Nanobody mutations at the surface of a DUF4440 protein

The surface covered by this nanobody comprised part of a helix, the loop after it, and a second loop containing proline and glycine. It belonged to a DUF4440 domain-containing protein from Mesorhizobium.

Target sequence: MLSGGTQETWVMSVTSDKPEHVATAFANAWNRHDMDEFASLFASDANFVNVVGVWWKNRSEIEAAHRATHDTMFRDSRLEGDISSVVELAPGLASVHYTWTLTGAFAPDGSPAGVRKGILLLIVQEGQSGWRIKVAQNTDIVPGAIAPAGSKG

Starting nanobody: EVQVVESGGGLVQPGGSLRLSCAASGFSFIDNYVFIAWYRQAPGNQHERVAIITSAGSPSYRDSVKGRFTISRDNAKNTGYLQMNSLKSEDTAVYYCATILINQDGEFQITFYWGQGTQVTVSS

A model of the two together, with the target as the first chain:
Amino acid sequence: MLSGGTQETWVMSVTSDKPEHVATAFANAWNRHDMDEFASLFASDANFVNVVGVWWKNRSEIEAAHRATHDTMFRDSRLEGDISSVVELAPGLASVHYTWTLTGAFAPDGSPAGVRKGILLLIVQEGQSGWRIKVAQNTDIVPGAIAPAGSKG
Amino acid sequence: EVQVVESGGGLVQPGGSLRLSCAASGFSFIDNYVFIAWYRQAPGNQHERVAIITSAGSPSYRDSVKGRFTISRDNAKNTGYLQMNSLKSEDTAVYYCATILINQDGEFQITFYWGQGTQVTVSS
Repeated sequence: MLSGGTQETWVMSVTSDKPEHVATAFANAWNRHDMDEFASLFASDANFVNVVGVWWKNRSEIEAAHRATHDTMFRDSRLEGDISSVVELAPGLASVHYTWTLTGAFAPDGSPAGVRKGILLLIVQEGQSGWRIKVAQNTDIVPGAIAPAGSKG
Repeated sequence: EVQVVESGGGLVQPGGSLRLSCAASGFSFIDNYVFIAWYRQAPGNQHERVAIITSAGSPSYRDSVKGRFTISRDNAKNTGYLQMNSLKSEDTAVYYCATILINQDGEFQITFYWGQGTQVTVSS
């Protein structure tokens, strides 16, 4: 990538050069509740499957869904976490696992939803303007989940 | 068919008061999880959320209206309200009510039903 400029180009280039920074940008946009910023992290044809299997098939659907939740149940929420894995899959293509904790959300009945934890998988692709999310899959960590039945045998 | 109808807008002097109403039909506030929100849009601006009240009756407000506006709801009447006191010229906008159905089957499956808007004008 040719650096075409000065200090600004350097800052964008540093941010664009690391796929894991997309996960940090995701959390930052979430916490500012800025859904223009949030949507800009996604490719126009990105896919996102949420924790209950709702499947958004492009950036516009991802944006609309998160505007709805950030106007309502997530309006005061905070997302924090750690990058748990970064794997280069091919040049310009990586997977990032981000293990998160969500606080301050409201349940549908309007009561506080309590603390939630989960793992967000991002498949990110490097383009002219840096790394963007091409595929996202989110999974809740369910406390007290029943252990698998095991080998029974 | 779901309908949402706002009323109560009008022309008022600075410092005055208005009460907006948001009447919904086609689904029941008692039988569903419904949030009620008021948005406003002035010419040339993006729309902004002014106030929201949860299914449990917990309100939240945009900083610029805190202490002056009060959102409330009457579930038996399928109606939400926005009491606007100490109105300022910058409150001039079309005010839109959204009744927001939250469906637990998709976890955070959220449907907005919008009214057509009611004009509020604050001028001397």

Initially, the binder's framework and CDR2 made polar contacts with target Asp71 and Arg75, while its three CDRs covered target Ala68, Thr69, Thr72, Met73 and Pro108 to Gly110. Numbering runs sequentially along each chain, and residues not marked as the target's are the binder's. All structures were computer models, and binding effects were predicted by scoring them rather than measured.

Trial 1, T54I, was predicted to bind more weakly than the start. Thr54 in CDR2 had rested against target Gly110. The variant could not be placed reliably, so poor tolerance of a larger, nonpolar side chain was only an inference.

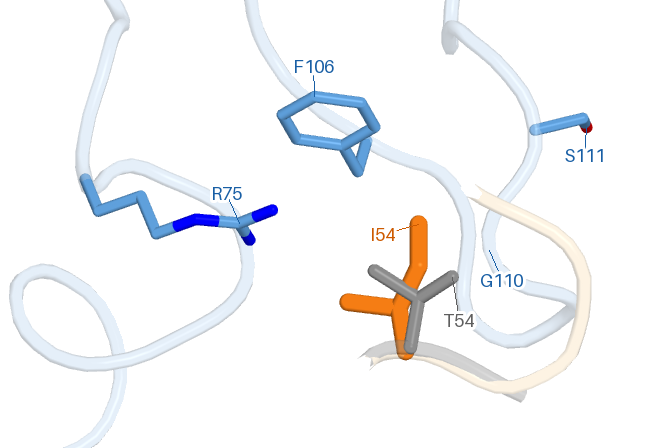
T54I overlaid on the earlier pose, with the old side chain gray, the new one orange, and target Arg75, Phe106, Gly110 and Ser111 blue. Here and below, any dashes link polar atoms that lie close in one sampled model; the text counts only contacts that most of the models share.

In trial 2, F108W left predicted binding about unchanged, and the start remained the running best. Phe108 in CDR3 had touched target Met73 and Pro108; the larger indole kept only the methionine contact.

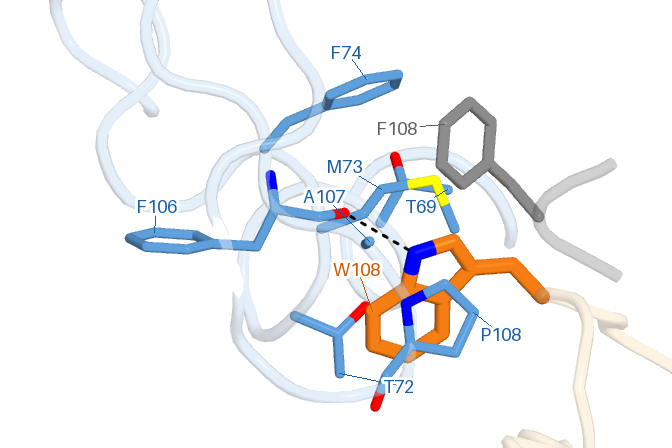
F108W near target Thr69, Met73, Phe74 and Pro108.

F112M, in trial 3, was inferior by the score. Phe112 in CDR3 had lain against target Ala68 in the helix. A flat ring may cover that small residue better than a flexible chain, though the variant gave no dependable model.

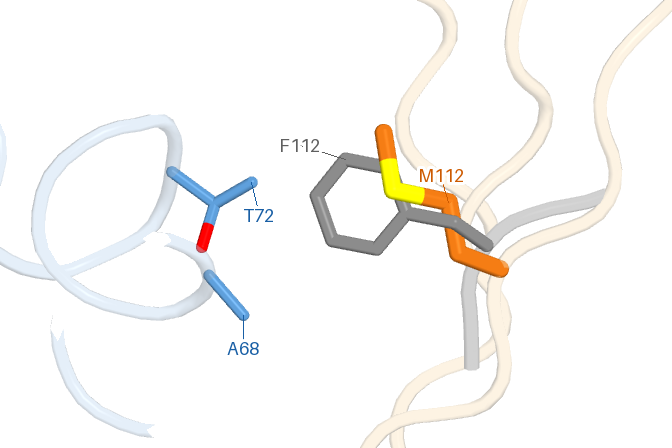
F112M overlaid on the earlier pose, beside target Ala68 and Thr72.

Trial 4 combined F35W with F108L and was predicted to bind more tightly, so both were carried forward. In CDR1, Trp35 retained the contacts with target Thr72, Met73 and Gly110, reached target Phe106, and hydrogen-bonded to the backbone of target Pro108. Leu108 kept target Met73 but lost the proline. The indole NH, a donor that phenylalanine lacks, offered a plausible explanation, but neither mutation was tested alone.

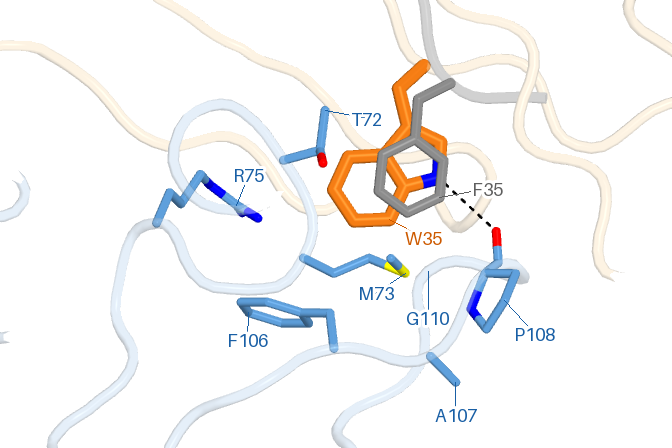
F35W among target Thr72, Met73, Phe106, Pro108 and Gly110.

Trial 5, S55F, scored about level with the running best and was not kept. In CDR2, a hydrogen bond to the backbone of target Asp109 gave way to packing against that residue, while Ala56 lost target Gly110. The gain and losses may have cancelled.

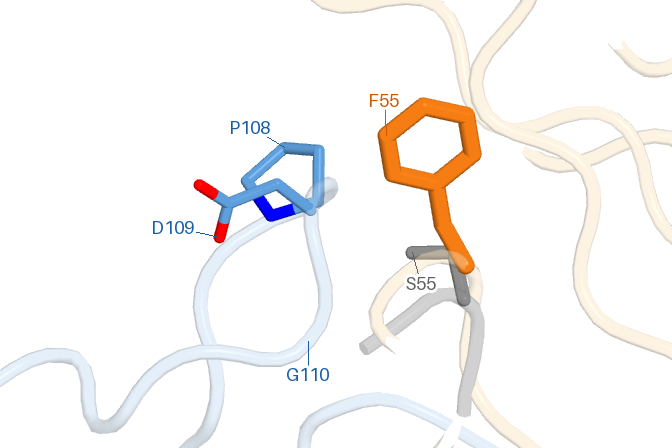
S55F beside target Pro108, Asp109 and Gly110.

With I110W, trial 6 was predicted to bind far more weakly. Ile110 in CDR3 had fitted against target Ala68, Thr69 and Met73. The variant's placement was uncertain, but an indole was perhaps too bulky so near the helix.

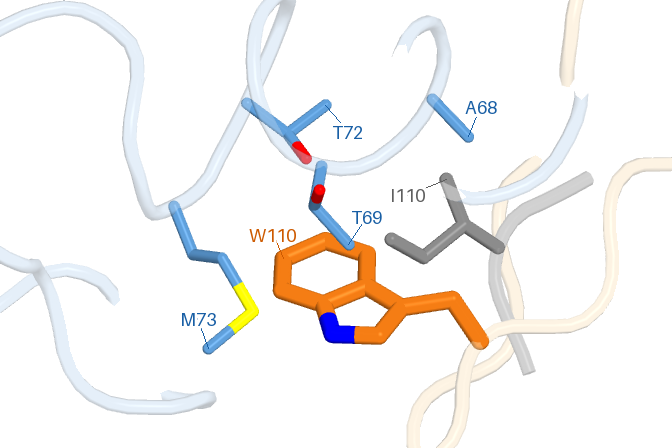
I110W with target Ala68, Thr69, Thr72 and Met73.

Trial 7 introduced Y33P and was inferior by the score. Tyr33 in CDR1 had covered target Pro108 and Asp109, which proline only grazed. Losing the ring's reach probably mattered, and proline may also have constrained the loop.

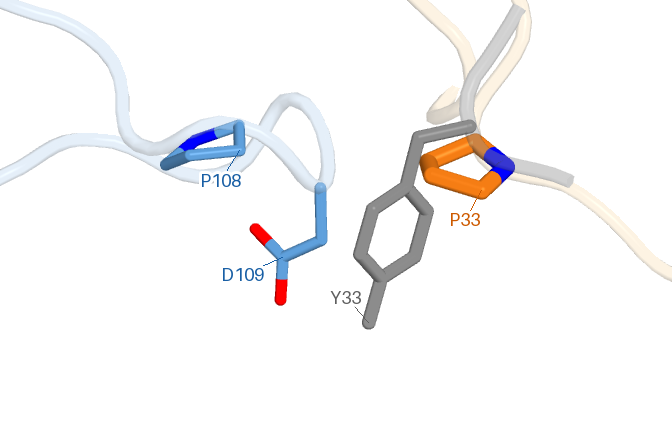
Y33P next to target Pro108 and Asp109.

In trial 8, I52Y was predicted to bind more weakly. The tyrosine in CDR2 kept isoleucine's contact with target Arg75 but lost target Thr72. Target Asp71 also lost its hydrogen bond with Tyr39 and its salt bridge with Arg49, and Ala56 left target Gly110. The larger ring seemed to unsettle its neighbours.

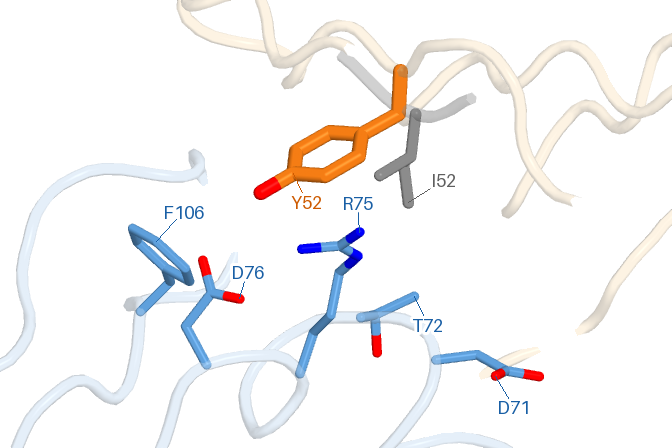
I52Y near target Asp71, Thr72 and Arg75.

Trial 9 paired L108W with Q109D, was superior by the score, and became the running best. Whereas Leu108 had touched target Met73, Trp108 lay among target Asn50, Trp56, Ala65, His66, Thr69 and Phe74, a partly aromatic site suited to a broad ring. Neither Gln109 nor Asp109 made a lasting contact, but Glu107 gained packing against target Met73 and Phe74 and a salt bridge with target Arg116. Since tryptophan had brought no gain in trial 2, its new placement may have depended on Asp109, Trp35 or both.

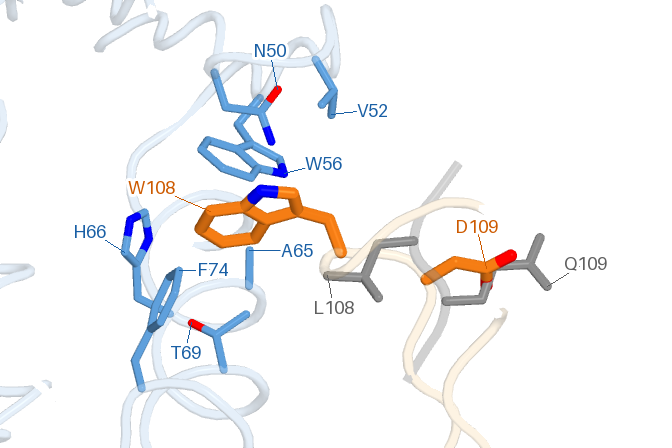
L108W and Q109D with target Asn50, Trp56, Ala65, His66, Thr69 and Phe74.

W35G and N103F together made trial 10 far inferior by the score. Glycine removed the indole that had bridged both target loops, while Asn103 in CDR3 had only brushed target Pro108. The missing ring was the likelier cause, but without a trustworthy pose or separate tests this remained uncertain.

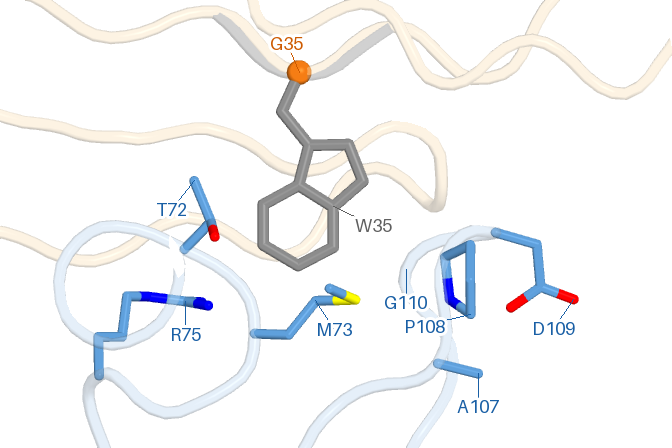
W35G overlaid on the earlier pose, with target Thr72, Met73, Pro108 and Gly110.

Trial 11, T54L, was predicted to bind far more weakly. Leucine kept target Gly110 and added target Phe106, and other packing appeared elsewhere. However, Trp35 lost target Gly110, Arg49 its salt bridge with target Asp71, and Ser55 its hydrogen bond to the backbone of target Asp109. As with isoleucine, a larger hydrophobic residue appeared to fit poorly here.

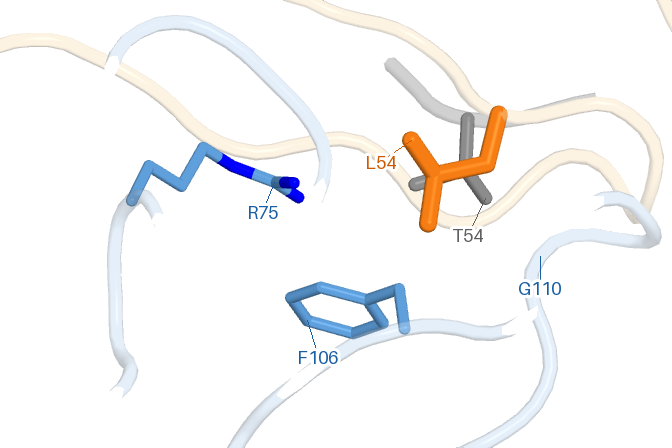
T54L beside target Arg75, Phe106 and Gly110.

S60G, in trial 12, was superior by the score and was retained. Ser60 in CDR2, originally hydrogen-bonded to target Arg75, by now scarcely reached it. Glycine made no stable contact, and Glu107 lost target Phe74, so the contacts did not explain the gain.

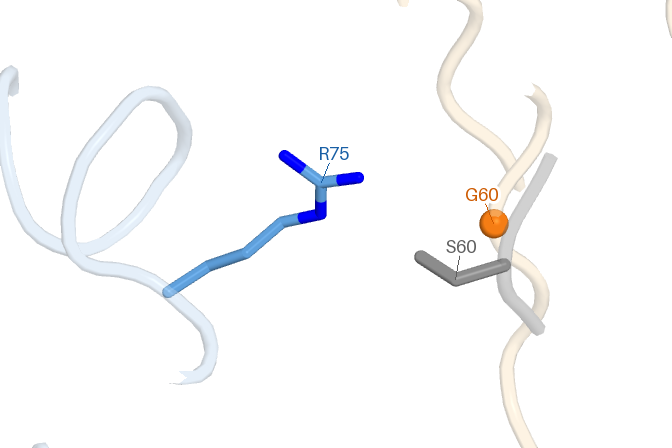
S60G near target Arg75.

Trial 13 made G106N, which was predicted to bind more tightly and joined the running best. Gly106 in CDR3 had no persistent partner, and asparagine only skimmed target Val52 and Val54. Such light contact explained little; an effect on loop shape was possible.

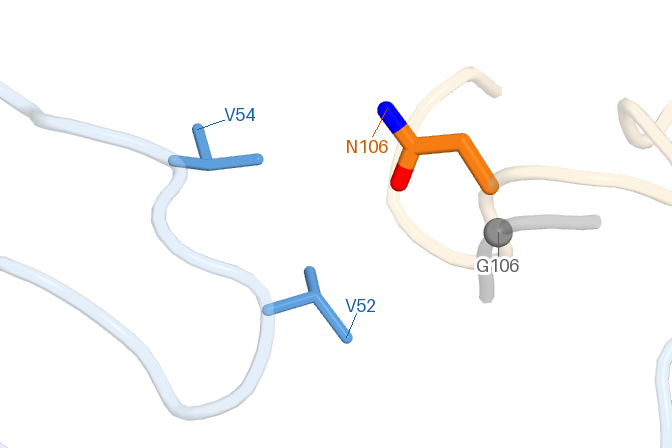
G106N beside target Val52 and Val54.

In trial 14, I102L with W108L was inferior by the score. Leu102 in CDR3 preserved the contacts with target Met73 and Pro108, but Leu108 reached only target Val54 and Trp56, abandoning most of the tryptophan's site. Hydrogen bonds also shifted along the target's proline-containing loop. The vacated site was a likely cost, although the mutations were not separated.

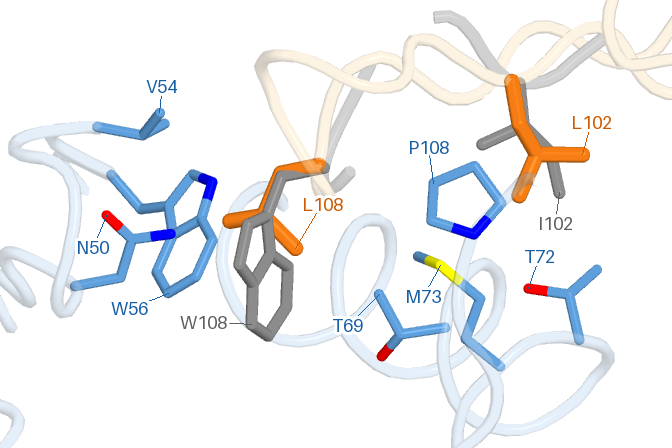
W108L and I102L with target Asn50, Val54, Trp56, Met73 and Pro108.

Trial 15 combined A56G with N106F and was predicted to bind more weakly. Gly56 in CDR2 kept the backbone hydrogen bond to target Asp109 but, lacking a methyl group, lost target Gly110. The new phenylalanine settled against target Val54, and Trp35 and Ser55 gained contacts with target Pro108. Either mutation could have been responsible.

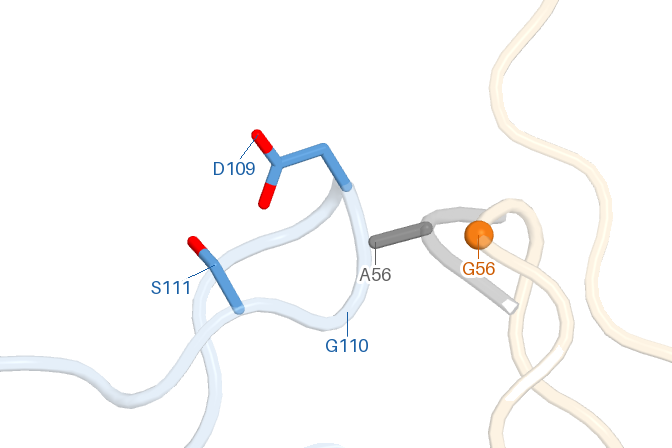
A56G next to target Asp109, Gly110 and Ser111.

With I102M, trial 16 was superior by the score and became the running best. Like isoleucine, methionine lay against target Met73 and Pro108. Trp35 gained packing against that proline, and Gln104 gained packing and a backbone-directed hydrogen bond at target Asp109. Meanwhile Tyr33 lost target Pro108, Ile110 lost target Met73, and Ala56 lost its hydrogen bond. The flexible, unbranched chain may have let its neighbours settle more favorably.

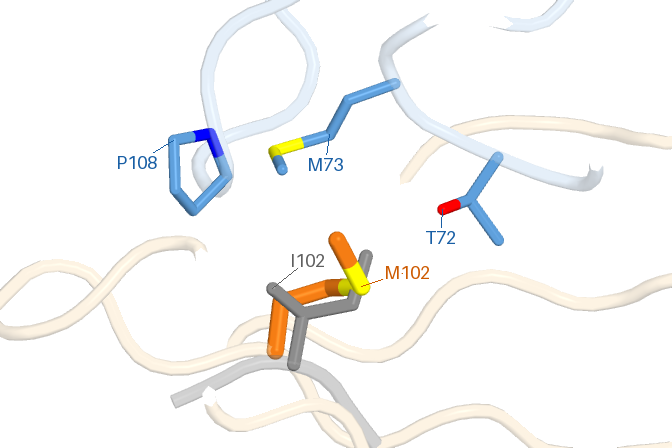
I102M among target Thr72, Met73 and Pro108.

Trial 17, M102Y, was predicted to bind far more weakly. Tyrosine kept target Pro108 but exchanged packing against target Met73 for hydrogen bonds to its backbone and to target Thr72. Ser55 gained hydrogen bonds to the target backbone, while Thr54 and Gln104 lost theirs. The new polar contacts apparently could not compensate for placing a rigid ring where an aliphatic chain had fitted.

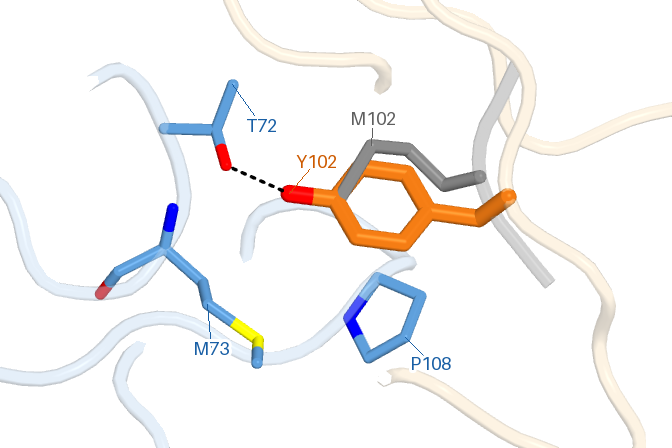
M102Y among target Thr72, Met73 and Pro108.

The overall best was the design from trial 16, predicted to bind far more tightly than the start through a confidently modelled interface. Its net mutations were F35W, S60G, I102M, G106N, F108W and Q109D.

Final nanobody: EVQVVESGGGLVQPGGSLRLSCAASGFSFIDNYVWIAWYRQAPGNQHERVAIITSAGSPGYRDSVKGRFTISRDNAKNTGYLQMNSLKSEDTAVYYCATILMNQDNEWDITFYWGQGTQVTVSS

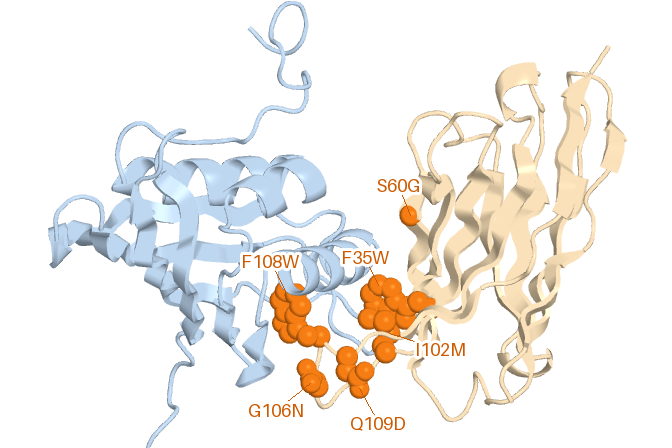
The final complex, with the target pale blue, the binder pale orange, and side chains differing from the start as orange spheres.

Taken together, the predictions favored designs with two tryptophans, each introduced alongside another mutation: Trp35 spanning the target's loops and bonding to its backbone, and Trp108 lying between its helix and strands. They favored flexible, nonpolar Met102 over target Met73 and Pro108, with Tyr33, Ile52, Ile110 and Phe112 supplying the surrounding packing. Polar support came from Tyr39 and Arg49 at target Asp71, Glu107 at target Arg116, and small Thr54 at target Gly110. Gly60 and Asn106 were preferred for unclear reasons.

The predictions disfavored larger hydrophobic residues at binder position 54, the bulky rings tried at 52, 102 and 110, and removal of the rings at 33 and 112. Variants that gave up either tryptophan also fell behind, as did those that lost the salt bridge to target Asp71, even when they gained packing elsewhere.